Designing a minibinder against Mesomycoplasma hyorhinis dUTPase

The starting design is a 76-residue minibinder that lays its first, third and fourth helices against a largely helical surface of the target, dUTPase. All structures and binding effects here come from evaluating computer-modelled interfaces, not from measurement.

Target sequence: MNFKDIFEHQKQLDILFTNSMKQRNQEINSKKISMQKVMALIIEIGEFANEIESFKYWKVNKKNNIEKMKEEYVDAIHFLSSLANEHNLDYILEAKFVESKNLDDQFLKTFYLATKFGYSKKTEDLKDLFEHFLAFIFLLNFTFEEVKSAYLQKAKINLQRINSNY

Starting binder: SDEEDENMREKLQQVIDFLEERGAHEKAEKVRKLKDGEDIELSEEEFIAIGLAIAGAATGDLESFMRFYEDYARNH

This is the structural model for those sequences.
């Protein structure tokens, strides 16, 4: 999967966000911002898991809002792409599946990898996390083109919000 | 955004409450410092434990998520 367009748009958003903070005289601490991105990423993966509800074996009537699932998925892609740009990650990425190809096993591996990257701060751990998160595209019968389209649509909205804060 | 910041603080408060209930007071204080924007250092074990609790809070049912994860980890 080719993430070049996603990473380029995310870089533009991150530059504009940083410039907005400078104009408001907010202190920029890159180490603190990266930690906040990791925590936000973990939260977005959890909110995505909450739209799937696969681990909630006690619920009979689970959620099935496909558009909300894509929205939460793309929110996680936003933080992953921001972190990928910080690490200069190569934009050619491939999905990595847990052996079982089970949704719950994929979620638990992904949460573990997110905490591991958050501690290690190693690019190889970020790549492993990102690629394990990409497996959800296939496990949910999405396409990469659908995910890219949803990301770019949300990136356009976020860009308009930044520009309108004058 | 302010909504995203408030959402993060809410999840961190749920984690604090969960840790306090389980007697993990040192971890709870570290999460409180994170919520207040203070710089902290976490061990690998603390990062994994706190990160998974944050994920659990975000799933909307922290206790059930942590029980599921603990059962999974024990069987793998």
């Amino acid at each position: 999967m080719n993430f070049k367009d996603i990473f380029e748009h995310q870089k533009q958003l991150d530059i504009l966000f940083t410039n907005s903070m400078k104009q408001r005289n907010q202190e920029i601490n890159s180490k603190k911002i990266s930690m906040q991105k990791v925590m936000a990423l973990i939260i977005e993966i959890g909110e995505f898991a909450n739209e799937i509800e696969s681990f909630k074996y006690w619920k009979v009537n689970k959620k099935n809002n496909i558009e909300k699932m894509k929205e939460e998925y793309v929110d996680a892609i936003h933080f992953l792409s921001s972190l990928a740009n910080e690490h200069n990650l190569d934009y050619i990425l491939e999905a990595k599946f847990v052996e079982s190809k089970n949704l719950d096993d994929q979620f638990l591996k992904t949460f573990y990898l997110a905490t591991k990257f958050g501690y290690s701060k190693k690019t190889e751990d970020l790549k492993d996390l990102f690629e394990h998160f990409l497996a959800f595209i296939f496990l949910l019968n999405f396409t990469f083109e659908e995910v890219k389209s949803a990301y770019l649509q949300k990136a356009k909205i976020n860009l308009q919000r930044i520009n309108s804060n004058y | 955004s302010d909504e995203e910041d408030e959402n993060m603080r809410e999840k961190l408060q749920q984690v604090i409450d969960f840790l306090e209930e389980r007697g993990a007071h040192e971890k709870a204080e570290k999460v409180r410092k994170l919520k207040d924007g203070e710089d902290i250092e976490l061990s690998e074990e603390e990062f994994i434990a706190i990160g998974l609790a944050i994920a659990g809070a975000a799933t909307g049912d922290l206790e059930s998520f942590m029980r599921f994860y603990e059962d999974y980890a024990r069987n793998h």

The binder's helix 1 meets target Met39, Ala40, Ile43 and Glu47. Helix 3 runs from target Tyr119 past Phe111 to Phe55, and helix 4 covers target Phe55, Trp58 and Leu108. Each mutant is compared with the parent, the best design so far. Mutations are always in the binder.

1. Problem: Lys11 in helix 1 touches target Ile43, Ala55 in helix 3 touches target Phe111, and Phe65 in helix 4 meets target Phe55, Leu108 and Phe111. Explain whether the mutant with Lys11→Arg, Ala55→Asp and Phe65→Trp gains or loses predicted affinity. Solution: It loses a great deal of predicted affinity, and no reliable pose emerges. A charge beside an aromatic ring or an oversized indole could be responsible.

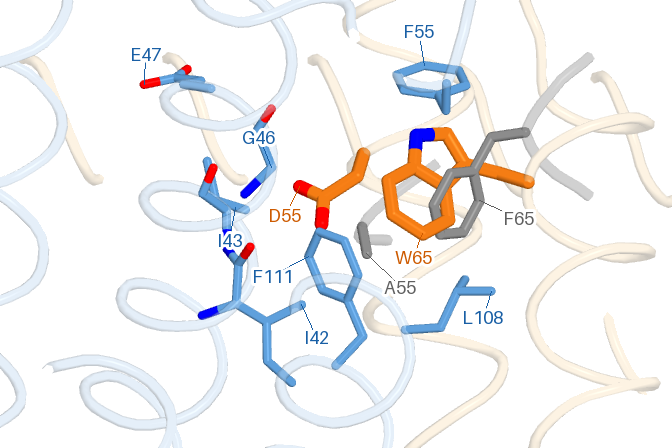
Ala55→Asp and Phe65→Trp laid onto the parent's pose near target Ile42, Ile43, Phe55, Leu108 and Phe111, with old side chains gray, new ones orange and target residues blue. Here and below, any dashes link polar atoms that lie close in one sampled model; the text follows the consensus of the predictions, so the two can differ.

2. Problem: Phe68 in helix 4 rests against target Phe55, Asp104 and Leu108. Is complex formation favoured or disfavoured by Phe68→Leu? Solution: Strongly disfavoured, in the prediction. The binder's placement becomes uncertain. Leucine is also hydrophobic, so the ring's size or flat shape probably matters.

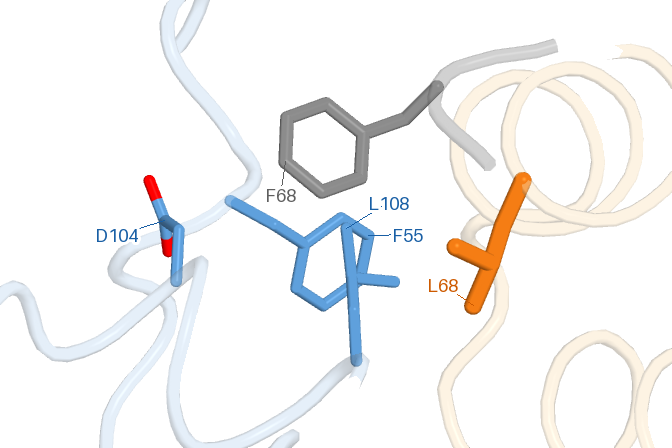
Phe68→Leu laid onto the parent's pose beside target Phe55, Asp104 and Leu108.

3. Problem: Phe47 in helix 3 contacts target Met35, Thr115, Gly118 and Tyr119. In helix 4, Phe65 meets target Phe55, Leu108 and Phe111, and Tyr72 meets target Asp105 and Leu108. Suppose Phe47→Tyr, Phe65→Tyr and Tyr72→Val were present. Would this be a poorer binder? Solution: Yes, a poorer one is predicted, without a dependable pose. Burying hydroxyls or removing a ring may be costly, but the effects cannot be separated.

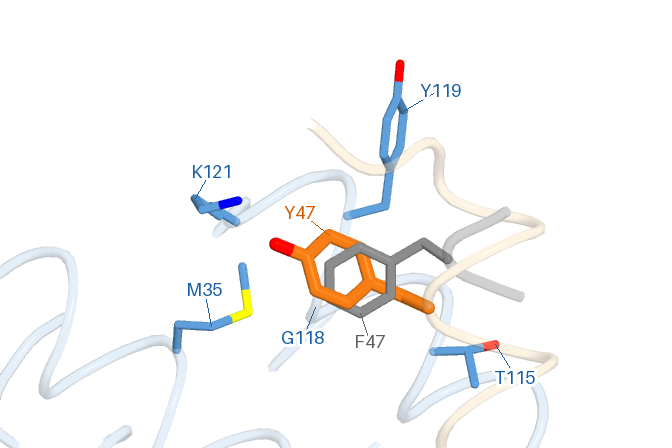
Phe47→Tyr laid onto the parent's pose near target Met35, Thr115, Gly118 and Tyr119.

4. Problem: Thr59 in helix 3 touches target Gly46 and Phe55, and makes a backbone hydrogen bond with target Lys56. Does Thr59→Met cost us anything in binding? Solution: No cost; predicted binding roughly holds, and the parent stays. Methionine adds target Ala49 and Phe111 but loses the hydrogen bond, perhaps an even exchange. Binder Phe47 trades target Met35 for Val38.

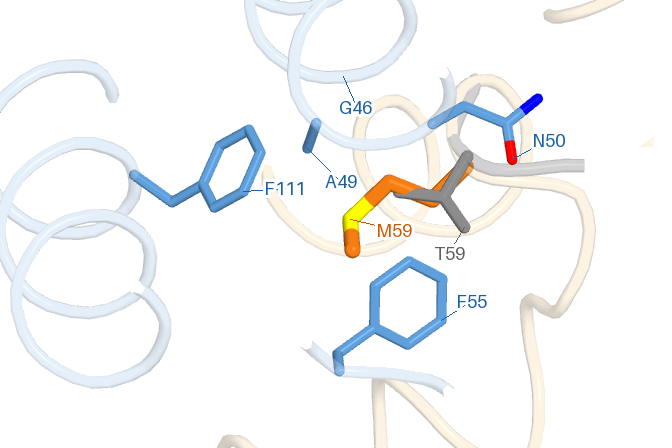
Thr59→Met among target Gly46, Ala49, Phe55 and Phe111.

5. Problem: Glu4, in a loop, has no steady target contact, while Tyr69 in helix 4 leans on target Leu108. Explain whether the mutant with Glu4→Ile and Tyr69→Phe gains or loses affinity. Solution: It gains predicted affinity and becomes the parent. Ile4 grazes target Gln36, and Phe69 keeps target Leu108, which binder Phe65 releases. Shedding polar groups may help, but the contacts do not explain the gain.

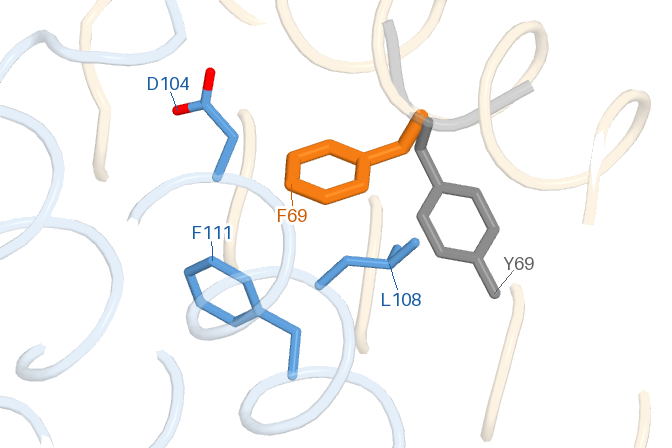
Tyr69→Phe near target Asp104, Leu108 and Phe111.

6. Problem: Leu34 in helix 2 touches target Met39, Ala55 touches target Phe111, and Phe69 touches target Leu108. Is complex formation favoured or disfavoured by Leu34→Tyr, Ala55→Leu and Phe69→Gly? Solution: Heavily disfavoured, by prediction, with no trustworthy pose. The larger side chains may crowd the interface, while glycine may loosen helix 4.

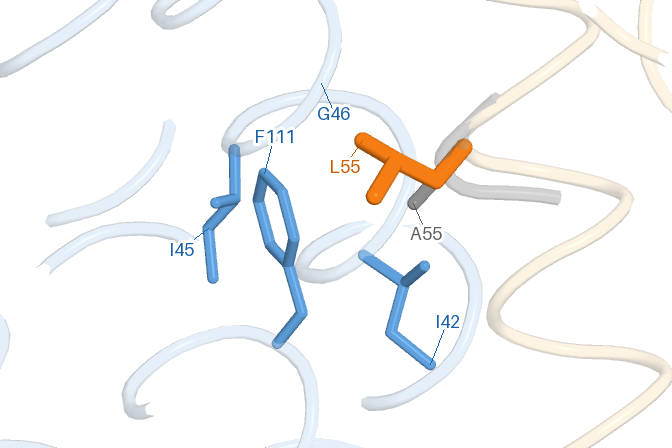
Ala55→Leu beside target Ile42, Ile45, Gly46 and Phe111.

7. Problem: Glu44 in helix 3 lies against target Tyr119, and Phe65 against target Phe55 and Phe111. Suppose Glu44→Ile and Phe65→Trp were present. Would this be a poorer binder? Solution: Yes, a much poorer one is expected, and its placement is unresolved. Tryptophan again accompanies a loss, suggesting limited room, though it is not tested alone.

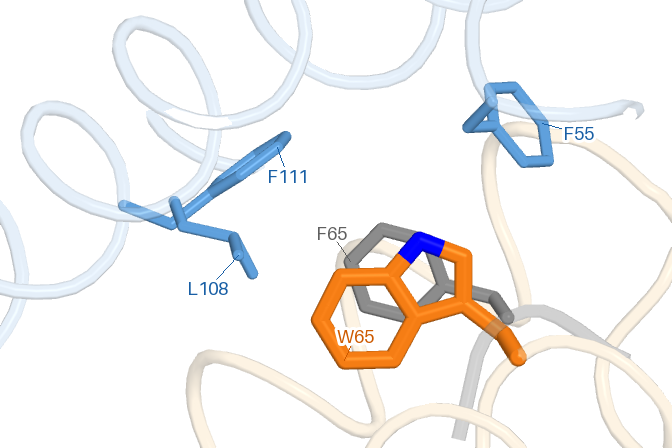
Phe65→Trp with target Phe55, Leu108 and Phe111.

8. Problem: Met8 in helix 1 covers target Met39, Ala40 and Ile43. Gly51 in helix 3 skims target Ile42 and Thr115. Thr59 touches target Gly46 and Phe55, with backbone hydrogen bonds to target Asn50 and Lys56. Do Met8→Arg, Gly51→Ala and Thr59→Ser cost us anything? Solution: Yes, much predicted binding is lost, along with a clear pose. Charge on a hydrophobic patch, or an added methyl between close helices, could be the cause.

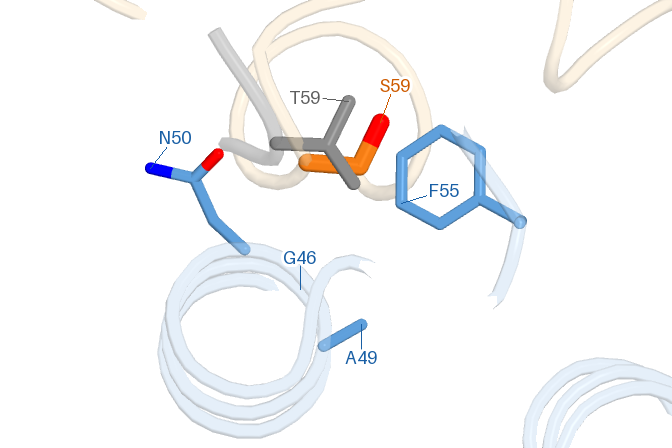
Thr59→Ser near target Gly46, Ala49, Asn50 and Phe55.

9. Problem: Met8 covers target Met39, Ala40 and Ile43, loop residue Asp61 brushes target Trp58, and Phe65 meets target Phe55 and Phe111. Explain whether the mutant with Met8→Ile, Asp61→Ala and Phe65→Tyr gains or loses affinity. Solution: It loses predicted affinity sharply. All three positions keep their partners, Ala61 also grazes target Phe55, and binder Ile4 reaches target Phe79. However, Phe68 leaves target Phe55 and Asp104, and Tyr72 leaves target Asp105. The new hydroxyl may be displacing helix 4.

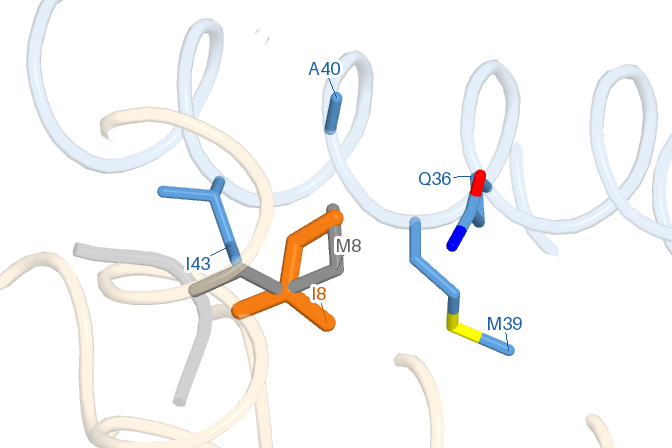
Met8→Ile beside target Gln36, Met39, Ala40 and Ile43.

10. Problem: In helix 3, Leu52 only just reaches target Phe111 and Thr115, and Ile54 contacts target Ile42 and Ile43. Tyr72 meets target Asp105 and Leu108. Is complex formation favoured or disfavoured by Leu52→Phe, Ile54→Leu and Tyr72→Phe? Solution: Favoured in the prediction, so this becomes the parent. Phe52 settles against target Phe111, Tyr112 and Thr115, Leu54 adds target Met39, and Phe72 keeps only target Leu108. Fuller hydrophobic packing probably helps, though no single mutation can take the credit.

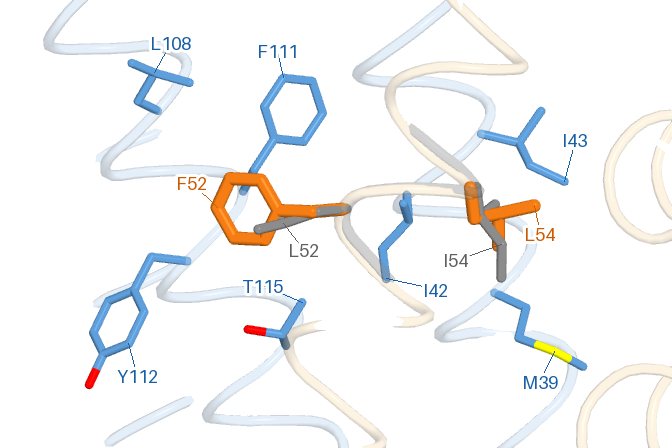
Ile54→Leu and Leu52→Phe among target Met39, Ile42, Ile43, Phe111, Tyr112 and Thr115.

11. Problem: Phe52 sits against target Phe111, Tyr112 and Thr115. Suppose Phe52→Tyr were present. Would this be a poorer binder? Solution: Yes, a poorer one is predicted. Tyrosine keeps both aromatic partners and hydrogen-bonds to the backbone of target Leu108 and Tyr112, but loses target Thr115. The bonds probably fail to repay the cost of stripping water from the hydroxyl.

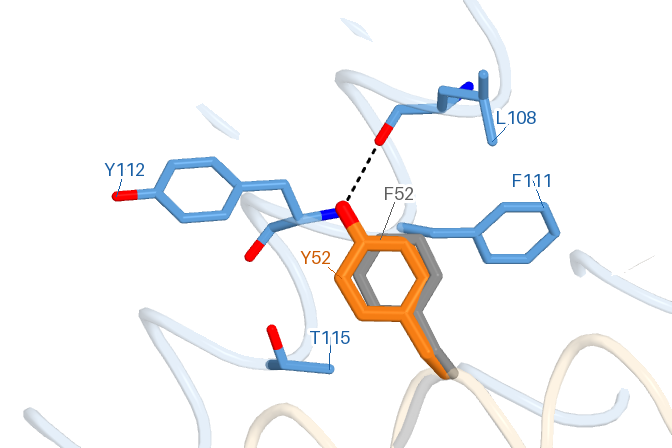
Phe52→Tyr with target Leu108, Phe111, Tyr112 and Thr115.

12. Problem: Phe47 contacts target Met35, Gly118 and Tyr119, Ala58 in helix 3 fits against target Ile43 and Gly46, and Phe69 lightly touches target Leu108. Do Phe47→Val, Ala58→Asp and Phe69→Tyr cost us anything? Solution: Yes, predicted binding falls steeply, and the pose is uncertain. Aspartate in a tight nonpolar spot is a plausible cause, and valine may be too short.

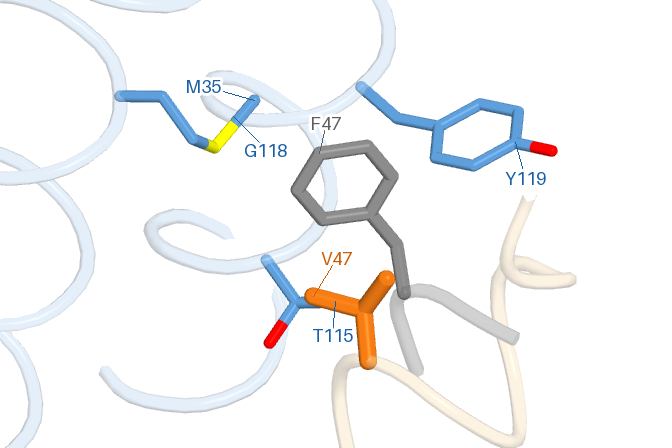
Phe47→Val near target Met35, Thr115, Gly118 and Tyr119.

13. Problem: Phe68 still rests against target Phe55, Asp104 and Leu108. Explain whether the Phe68→Ala mutant gains or loses affinity. Solution: It loses predicted affinity. Alanine makes no steady contact, again suggesting that the ring matters. The drop is smaller than with leucine, but the parents differ.

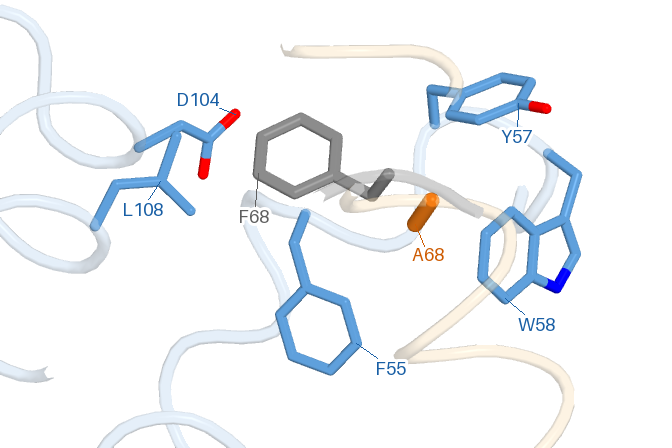
Phe68→Ala beside target Phe55, Trp58, Asp104 and Leu108.

14. Problem: In the binder's loops, Ile4 has no lasting contact and Ser43 grazes target Tyr119. Thr59 touches target Gly46 and Phe55 and hydrogen-bonds to target Lys56. Is complex formation favoured or disfavoured by Ile4→His, Ser43→Thr and Thr59→Met? Solution: Disfavoured, as computed. His4 reaches target Phe79, Thr43 still grazes target Tyr119, and Met59 again exchanges the hydrogen bond for target Ala49 and Phe111. Binder Ser64 loses target Trp58. Since Thr59→Met alone is neutral in an earlier parent, the other mutations or the combination may be responsible.

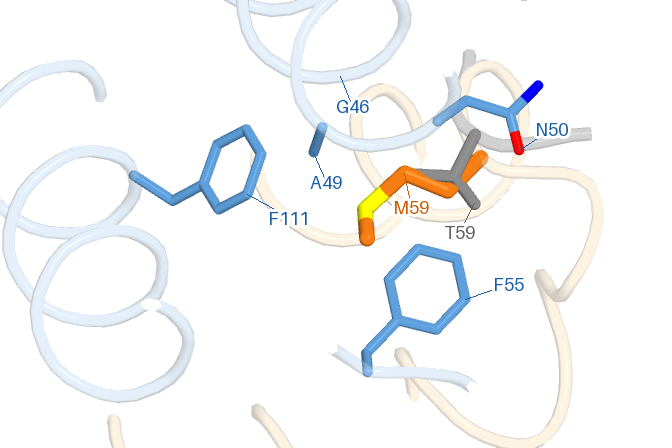
Thr59→Met near target Gly46, Ala49, Phe55 and Phe111.

15. Problem: Phe47 contacts target Met35, Gly118 and Tyr119. Suppose Phe47→Met were present. Would this be a poorer binder? Solution: No, a better one is predicted, and it becomes the parent. Methionine keeps those partners and regains target Thr115. Its long, flexible side chain probably follows this surface better than a rigid ring does.

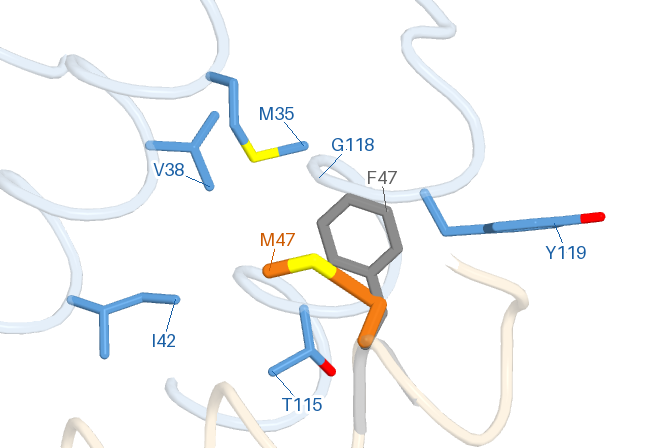
Phe47→Met among target Met35, Thr115, Gly118 and Tyr119.

16. Problem: Met8 covers target Met39, Ala40 and Ile43, Ser43 skims target Tyr119, and Thr59 engages target Gly46, Phe55 and Lys56. Do Met8→Arg, Ser43→Thr and Thr59→Met cost us anything? Solution: Yes, predicted binding is lost. Arg8 trades target Ala40 for Gln36, Thr43 still skims target Tyr119, and Met59 repeats its earlier exchange. Binder Ile4 gains target Phe79 and Phe65 gains target Leu108, but Met47 loses target Gly118, and Gly37 loses its backbone hydrogen bond with target Lys32. Arginine may suit this hydrophobic patch poorly, though it is never isolated.

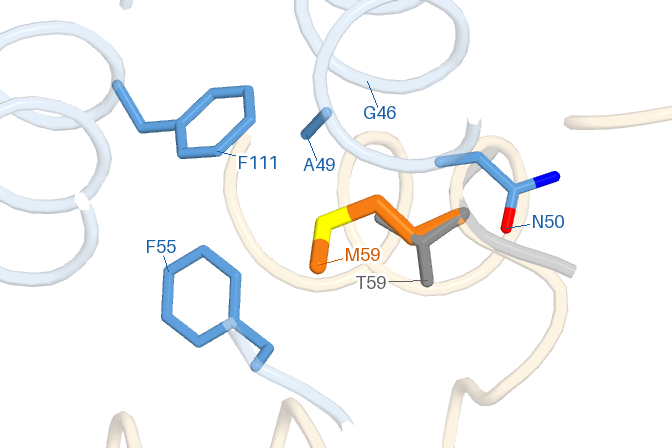
Thr59→Met beside target Gly46, Ala49, Asn50, Phe55 and Phe111.

The best design overall is mutant 15, which is predicted to bind far better than the start. It carries Glu4→Ile, Phe47→Met, Leu52→Phe, Ile54→Leu, Tyr69→Phe and Tyr72→Phe.

Final binder: SDEIDENMREKLQQVIDFLEERGAHEKAEKVRKLKDGEDIELSEEEMIAIGFALAGAATGDLESFMRFFEDFARNH

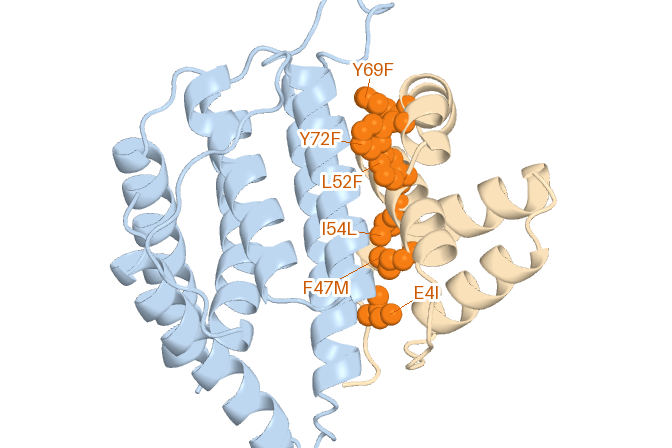
The whole final complex, with the target pale blue, the binder pale orange and side chains that differ from the start as orange spheres.

The predictions favour a hydrophobic interface centred on the binder's helix 3. They prefer flexible Met47 against target Met35, Thr115 and Tyr119, aromatic Phe52 against target Phe111 and Tyr112, and nonpolar Leu54 and Met8 over target Met39 and Ile43. From helix 4, Phe65 and Phe68 meet target Phe55, while Phe72 covers target Leu108. Polar links complete the modelled interface: Asp2 and Glu41 form salt bridges with target Lys32 and Lys31, and binder Asn7, Gly37 and Thr59 hydrogen-bond to target Glu47, Lys32 and Lys56, respectively.

Single mutations give the clearest predicted warnings, which are to avoid adding a hydroxyl at binder position 52 or removing the ring at 68. Combined mutations suggest, less firmly, keeping binder positions 51, 55 and 58 small, keeping charge away from 8, 55 and 58, and avoiding tyrosine or tryptophan at 65.